# Computed affinity maturation of a nanobody against a DUF4248 domain-containing protein

The target is a DUF4248 domain-containing protein from Bacteroidaceae, and the binder is a nanobody whose residues are numbered sequentially along the chain.

Target sequence: MKTEKEEAEEEPFVIRPYLKSELAHKYNPHLPLIYAMQKLRGWIRNNKELYDAMYSGGEGKNDHAYSSRQVRLIVKFLDEP

Starting nanobody: QVQLQESGGGLVQAGSSLRLACAATGSSISNLHMGWYRQAPGKQRGMVAIILSDGDTYYADSVKGRFTISRDNAKNTVYLQMNSLKPEDTATYYCHANDISGGRRGGYFKEYWGQGTQVTVSS

Predicted structure:
Amino acid sequence: MKTEKEEAEEEPFVIRPYLKSELAHKYNPHLPLIYAMQKLRGWIRNNKELYDAMYSGGEGKNDHAYSSRQVRLIVKFLDEP
Amino acid sequence: QVQLQESGGGLVQAGSSLRLACAATGSSISNLHMGWYRQAPGKQRGMVAIILSDGDTYYADSVKGRFTISRDNAKNTVYLQMNSLKPEDTATYYCHANDISGGRRGGYFKEYWGQGTQVTVSS
Repeated sequence: MKTEKEEAEEEPFVIRPYLKSELAHKYNPHLPLIYAMQKLRGWIRNNKELYDAMYSGGEGKNDHAYSSRQVRLIVKFLDEP
Repeated sequence: QVQLQESGGGLVQAGSSLRLACAATGSSISNLHMGWYRQAPGKQRGMVAIILSDGDTYYADSVKGRFTISRDNAKNTVYLQMNSLKPEDTATYYCHANDISGGRRGGYFKEYWGQGTQVTVSS
């Protein structure tokens, strides 16, 4: 019989909007947040088709969040966190 | 390693069509995210159209409705059909690929560029 305390580690990743900081933390939970955000931004920029597709649909580069569409693209290139 | 070879560029009149082809060797295009980029003199290289390994496509606003990216897996080739060409479409067009077979998360994605093909559209 499983206990309720262990299910949190098996939570599936959900495609939805995320704050850029929130998603960066999920990809690199052991880094300080500033470095996690820099690393995720670098991974995105290293994949030209990812970066260009993410900004082909009207989302702003200075937005604080990634849209569901952008998160779906990120997962296609970087896999789930 | 992946090699990309473009073909199909040329000098055409405004309103004409051209079809660019990018033949890939060294990997199946099902393992590549691919795109067409263009660079006019004095401008930065900019995205034209992208086709992901799963077939999803994306276009720059300036070419929507006129250009179509497609692929032929049997020929391992990506195409750019360019209709209703305008003088502002004049540029060197480059094929680009990210090879997704080798890894994920930062630094695993090898990128490859073709040598470019010139498209010149006269009025």

All structures and binding outcomes below are computer predictions, with binding judged from a predicted interface score and never measured.

## Trial 1: R104T

This edit replaced Arg104, in the binder's CDR3, with threonine. Computed binding stayed about level, so the starting sequence remained the working design. The swap removed a long, positively charged side chain and left a short polar one. Neither version was placed reliably on the target, so no contact can explain the result.

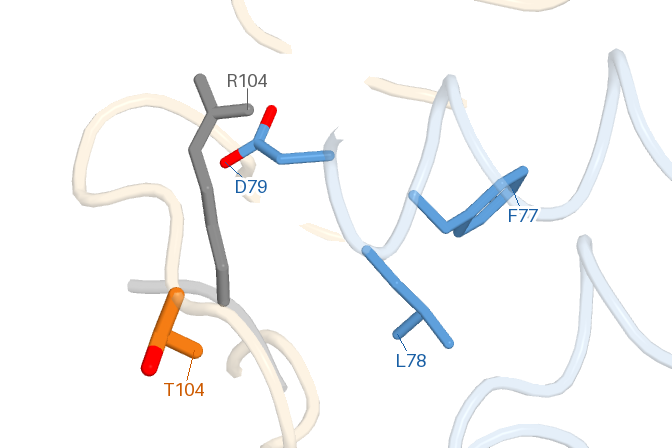
Close-up of R104T, with the old side chain in gray, the new one in orange and target residues Phe77, Leu78 and Asp79 in blue. These views use one predicted model apiece and draw its polar contacts as dashes; a bond that most other predictions lack is treated as absent in the text.

## Trial 2: L52K

Leu52, in the binder's CDR2, became lysine. Computed binding went down, and the edit was dropped. A greasy side chain had given way to a long, positively charged one. With no dependable placement before or after, the cause stayed open, though target lysines near this loop would be expected to repel a new positive charge.

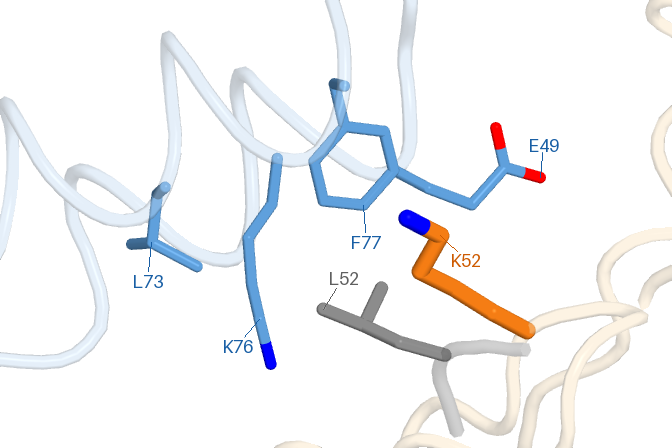
Close-up of L52K, with target residues Glu49, Leu73, Lys76 and Phe77.

## Trial 3: I50G/Y58Q

Two CDR2 positions changed together: Ile50 to glycine and Tyr58 to glutamine. Computed binding went down, and the working design stayed as it was. The pair removed a branched hydrophobic side chain and an aromatic ring, which probably left less nonpolar surface to bury. The model gave no trustworthy contacts for either version, and the two effects cannot be separated.

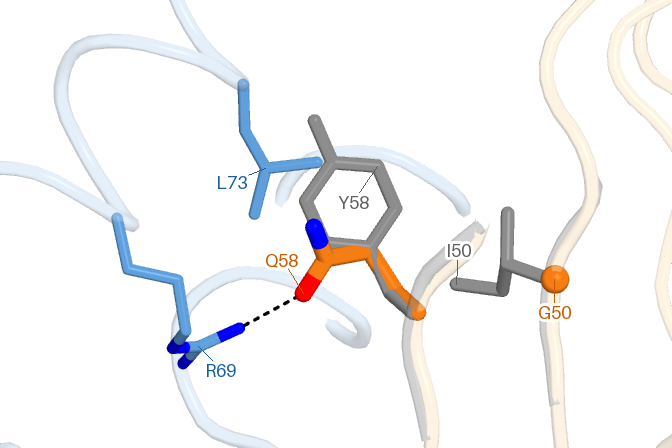
Close-up of I50G/Y58Q, with the old binder laid onto the new pose and target residues Arg69 and Leu73 drawn.

## Trial 4: G106P

Gly106, in CDR3, became proline. Down went computed binding, and the glycine was kept. Glycine is the most flexible residue and proline the most restricted, so the loop may have lost a shape it needed. That is only an inference, since the binder's position on the target was unresolved in both versions.

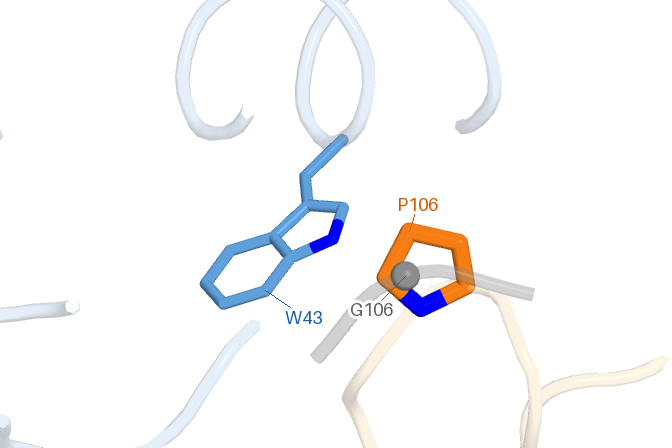
Close-up of G106P, with target residue Trp43.

## Trial 5: H33W/R104P

His33, in CDR1, became tryptophan, while Arg104 in CDR3 became proline. Computed binding went up by a large margin, and both edits entered the working design.

The binder now had a clear predicted position. Trp33 lay against the target's Glu49, Leu50, Lys76 and Phe77, and Pro104 rested on Phe77 and Leu78. The old side chains had no reliable contacts for comparison. A broad aromatic ring and a compact nonpolar one plausibly suit this partly greasy patch, but the trial does not show how much each contributed.

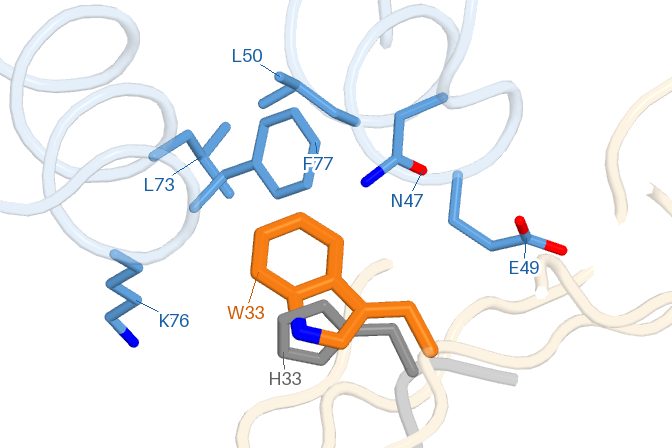
Close-up of H33W, with target residues Asn47, Glu49, Leu50, Leu73, Lys76 and Phe77.

## Trial 6: G106S

Gly106 was edited again, this time to serine. Computed binding went up, and serine joined the working design. Neither the glycine nor the serine made a lasting contact with the target, so the interface does not explain the gain. Serine is small and polar, and here it was favored without touching the partner.

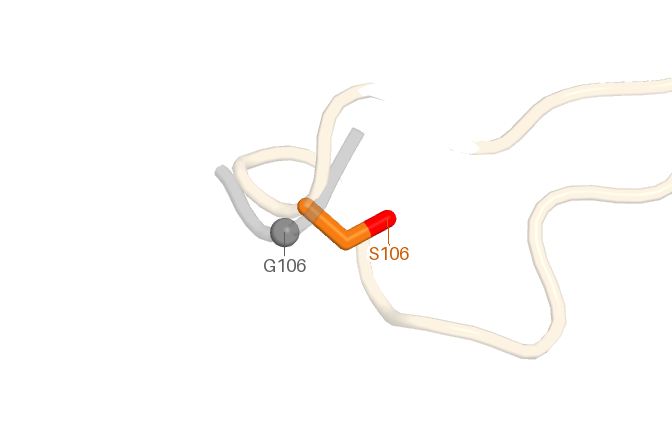
Close-up of G106S, where no target residue is close enough to be drawn.

## Trial 7: L52D

Leu52, in CDR2, became aspartate. Computed binding went up, and the edit was carried forward.

The leucine had only grazed the target's Leu73 and Lys76. Asp52 sat against Lys76 and formed a salt bridge with it, so the likeliest reason for the gain is opposite charges meeting. Nearby, the binder's Trp33 also reached the target's Leu73, and its Met47 reached Ser56. The side chain of binder Asn98 exchanged a hydrogen bond to target Asn47 for one to the backbone of target Asn46.

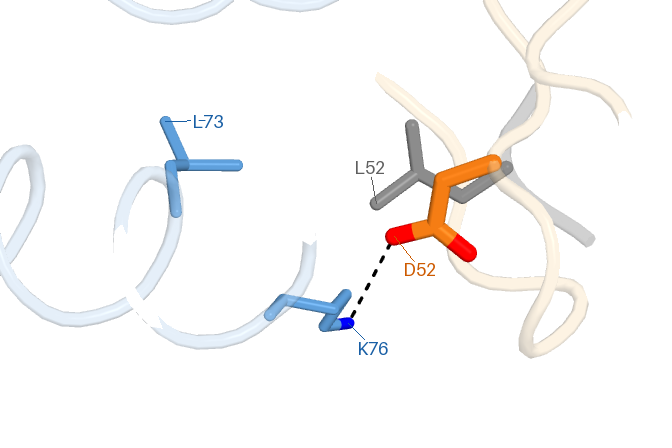
Close-up of L52D, with target residues Leu73 and Lys76.

## Trial 8: M34A/D52E

Met34, in CDR1, became alanine, and the binder's new Asp52 became glutamate. Computed binding went down sharply, and the working design was unchanged.

Before the edits, Met34 made slight contact with the target's Glu49, while Asp52 held its salt bridge to Lys76. Afterward the model no longer placed the binder reliably. Glutamate keeps the negative charge but is longer, and alanine is much smaller than methionine. Either change could have done the harm.

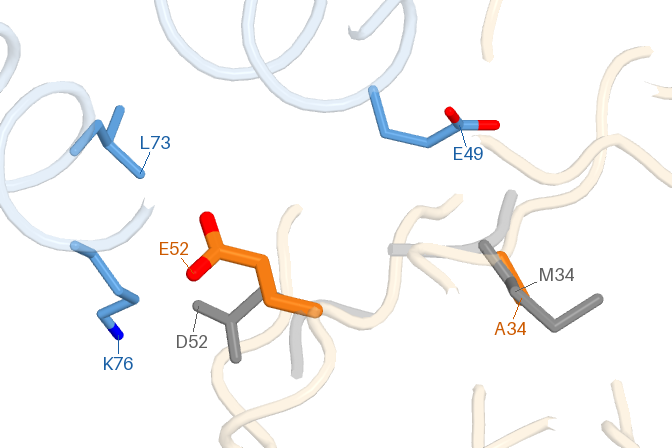
Close-up of M34A/D52E, with the variant laid onto the earlier design's pose and target residues Glu49, Leu73 and Lys76 drawn.

## Trial 9: P104L

Pro104, in CDR3, became leucine. Computed binding went down sharply, so proline stayed.

Leucine is also nonpolar, and it still lay against the target's Phe77. The one recorded loss was elsewhere, where the binder's Met47 left target Ser56. Contacts therefore explain little of so large a fall. One possibility is that proline's rigidity helps hold the loop in shape.

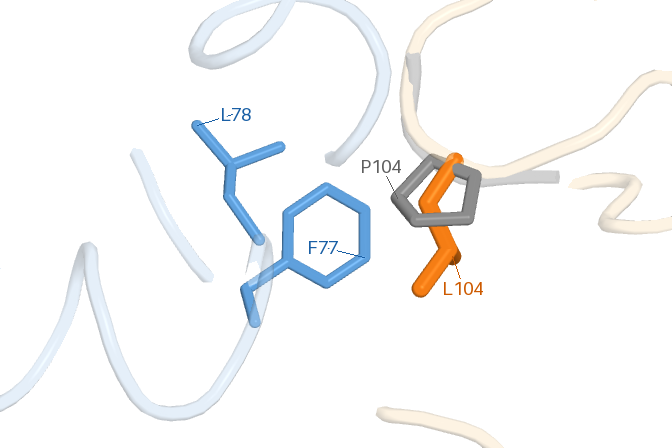
Close-up of P104L, with target residues Phe77 and Leu78.

## Trial 10: D56E

Asp56, in CDR2, became glutamate. Computed binding was essentially unchanged, and aspartate was retained. Both side chains formed a salt bridge with the target's Lys76. The preserved negative charge probably accounts for the even result, with the extra length making little difference here.

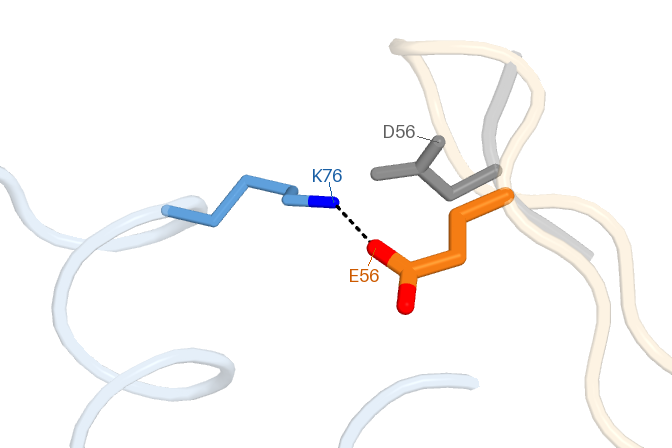
Close-up of D56E, with target residue Lys76.

## Trial 11: D56R/P104D

Asp56 in CDR2 became arginine, and Pro104 in CDR3 became aspartate. Computed binding went down sharply, and neither edit was kept.

The binder shifted to a different predicted pose. Asp56 had bridged to the target's Lys76, whereas Arg56 came near the like-charged Arg41 and hydrogen-bonded to the backbone of Asn62. Pro104 had rested on Phe77, whereas Asp104 used its own backbone to hydrogen-bond to Trp43. Reversing the charge opposite Lys76 was probably unfavorable, but the proline was lost at the same time.

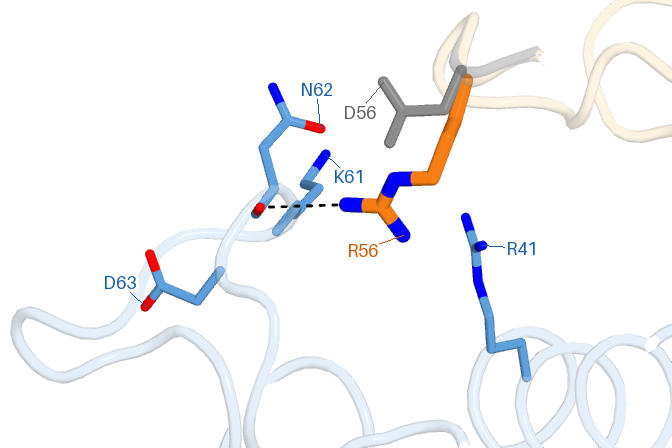
Close-up of D56R, with the old binder laid onto the new pose and target residues Arg41, Lys61, Asn62 and Asp63 drawn.

## Trial 12: N98Y

Asn98, in CDR3, became tyrosine. Computed binding went down sharply, and asparagine remained.

The Asn98 side chain had hydrogen-bonded to the backbone of the target's Asn46 and Lys48 while lying against Asn47. With tyrosine, the binder had no dependable placement. A bulky ring probably could not replace the small amide at this spot.

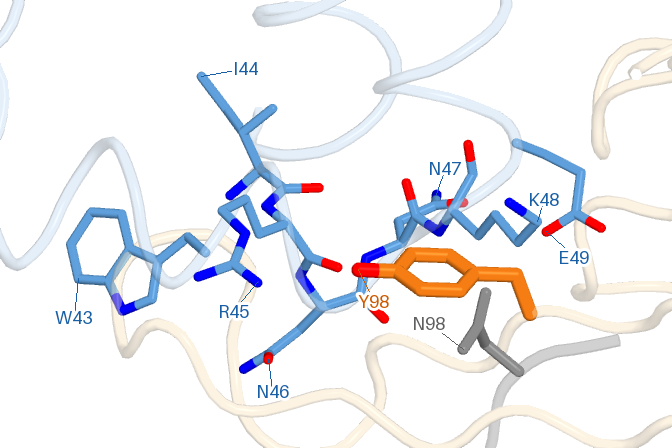
Close-up of N98Y, with the variant laid onto the earlier design's pose and target residues Trp43 to Glu49 drawn.

## Trial 13: M34F/I50V

Met34 in CDR1 became phenylalanine, and Ile50 in CDR2 became valine. Computed binding held about level, so the working design did not change.

Phe34 touched the target's Glu49 as lightly as Met34 had. Ile50 had lain against Glu49, Asp52 and Ala53 of the target, while the smaller Val50 kept only Glu49. Keeping both positions hydrophobic may have been enough, although opposing effects could also have canceled.

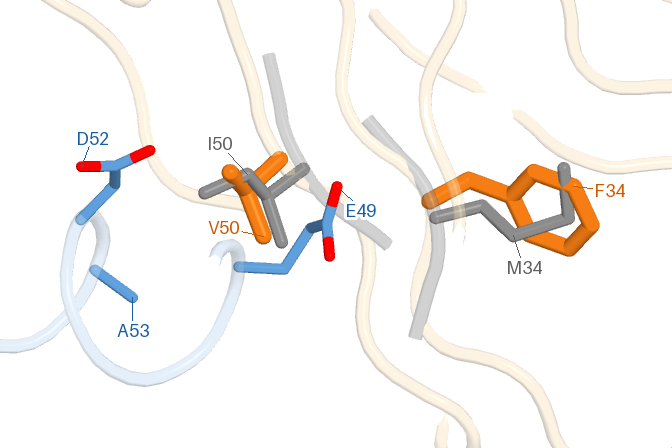
Close-up of M34F/I50V, with target residues Glu49, Asp52 and Ala53.

## Trial 14: Y58S/P104V

Tyr58 in CDR2 became serine, and Pro104 in CDR3 became valine. Computed binding went down sharply, and both original residues stayed.

Tyr58 had covered the target's Ala53 and Leu73, but Ser58 reached only Ala53. Val104 moved from Phe77 to Leu78. The binder's Trp33, Met47 and Asp52 each lost a packing contact, while Asn98 gained a hydrogen bond to target Glu49. Less buried aromatic surface is a plausible contributor, but the shares of the two edits are unknown.

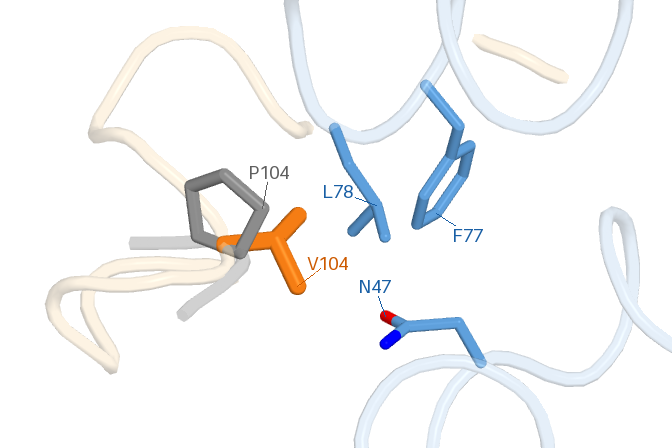
Close-up of P104V, with target residues Asn47, Phe77 and Leu78.

## Trial 15: W33H/I100V

Trp33 in CDR1 returned to histidine, and Ile100 in CDR3 became valine. Computed binding went down sharply, so tryptophan and isoleucine were kept.

Trp33 had spanned the target's Asn47, Glu49, Leu50, Leu73, Lys76 and Phe77; His33 kept only Glu49 and Phe77. Ile100 had sat on Phe77, but Val100 merely brushed Asn46 and Asn47. The binder's Asp52 and Tyr58 moved onto Phe77 without rescuing the result. The smaller side chains probably covered too little surface, though the two losses came together.

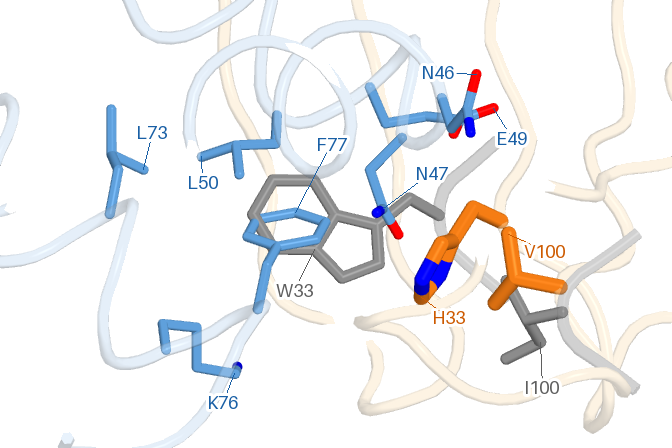
Close-up of W33H/I100V, with target residues Asn46, Asn47, Glu49, Leu50, Leu73, Lys76 and Phe77.

## Trial 16: N98H/P104D

Two CDR3 residues changed: Asn98 to histidine and Pro104 to aspartate. Computed binding went down sharply, and the edits were set aside.

The pair replaced the asparagine that bonded to the target's backbone and the proline resting on Phe77. No reliable placement survived. A charged aspartate is probably a poor substitute for a nonpolar ring beside Phe77, but the histidine may have been equally costly.

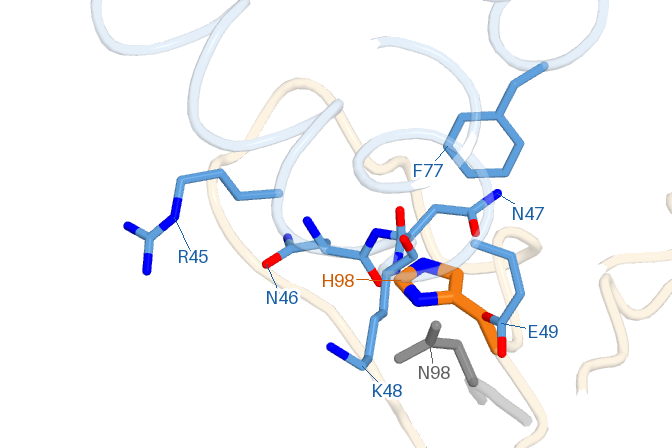
Close-up of N98H, with the variant laid onto the earlier design's pose and target residues Arg45 to Glu49 and Phe77 drawn.

## Trial 17: L32Y

Leu32, in CDR1, became tyrosine. Computed binding barely moved, and leucine stayed. Neither side chain held a steady contact with the target, which fits the flat outcome. Nearby, binder Asn98 gained a hydrogen bond to target Glu49 and lost the one to the backbone of Asn46.

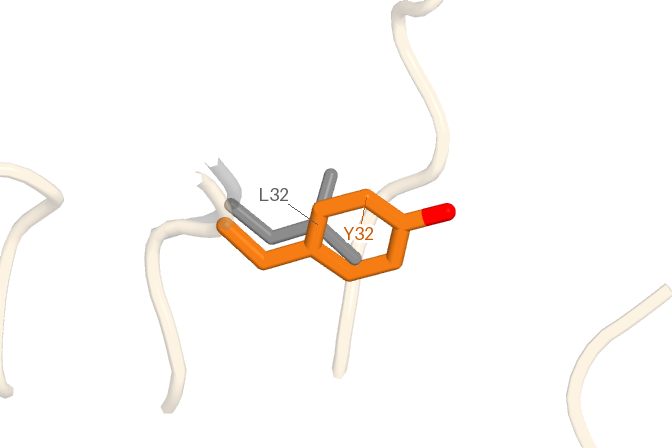
Close-up of L32Y, where no target residue is close enough to be drawn.

## The best design

The best design was the working design reached with L52D. It carries H33W, L52D, R104P and G106S, and its computed binding is far above that of the start.

Final nanobody: QVQLQESGGGLVQAGSSLRLACAATGSSISNLWMGWYRQAPGKQRGMVAIIDSDGDTYYADSVKGRFTISRDNAKNTVYLQMNSLKPEDTATYYCHANDISGGPRSGYFKEYWGQGTQVTVSS

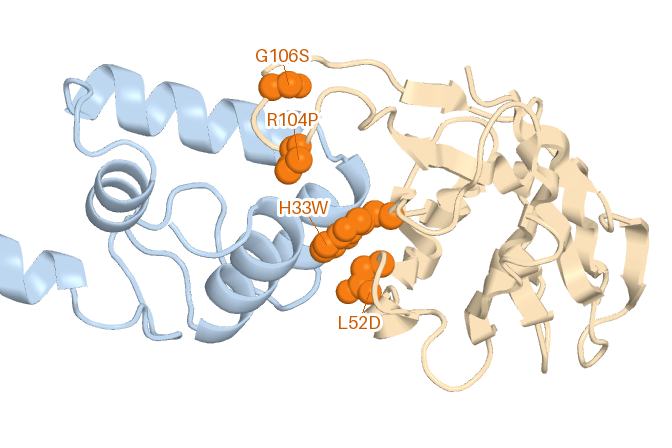
The whole final complex, with the target in pale blue, the binder in pale orange and the side chains that differ from the start as orange spheres.

## What this target wants from a binder

The predictions favor a broad aromatic residue at binder position 33, where tryptophan spans the target's Leu50, Leu73, Lys76 and Phe77. Returning to histidine went with a large loss, although Ile100 was trimmed in the same trial.

Around the target's Lys76, they favor negative charge. Aspartate at position 52 earned its gain alone, and lysine there did worse in the starting design. Glutamate was tolerated at 56; at 52 it was tried only alongside M34A, so its own effect is uncertain. Positive charge is best avoided at both positions, with the doubt that D56R was tested only with a proline change.

Position 98 calls for a small side chain that can hydrogen-bond to the target's backbone at Asn46 and Lys48. Tyrosine failed there by itself, and histidine failed in company with P104D.

At position 104, proline is favored beside Phe77. Leucine alone was much worse, so being nonpolar is not sufficient. Valine and aspartate also accompanied large losses, but always with a second edit.

Hydrophobic side chains suit positions 50 and 100, and an aromatic one suits 58, though these lessons rest on paired edits. Serine at 106 helped for reasons the contacts do not reveal, while proline there did worse in the starting design. Finally, Arg105, His96 and Tyr37 of the binder make several predicted contacts but were never varied, so keeping them is a cautious choice, not a tested rule.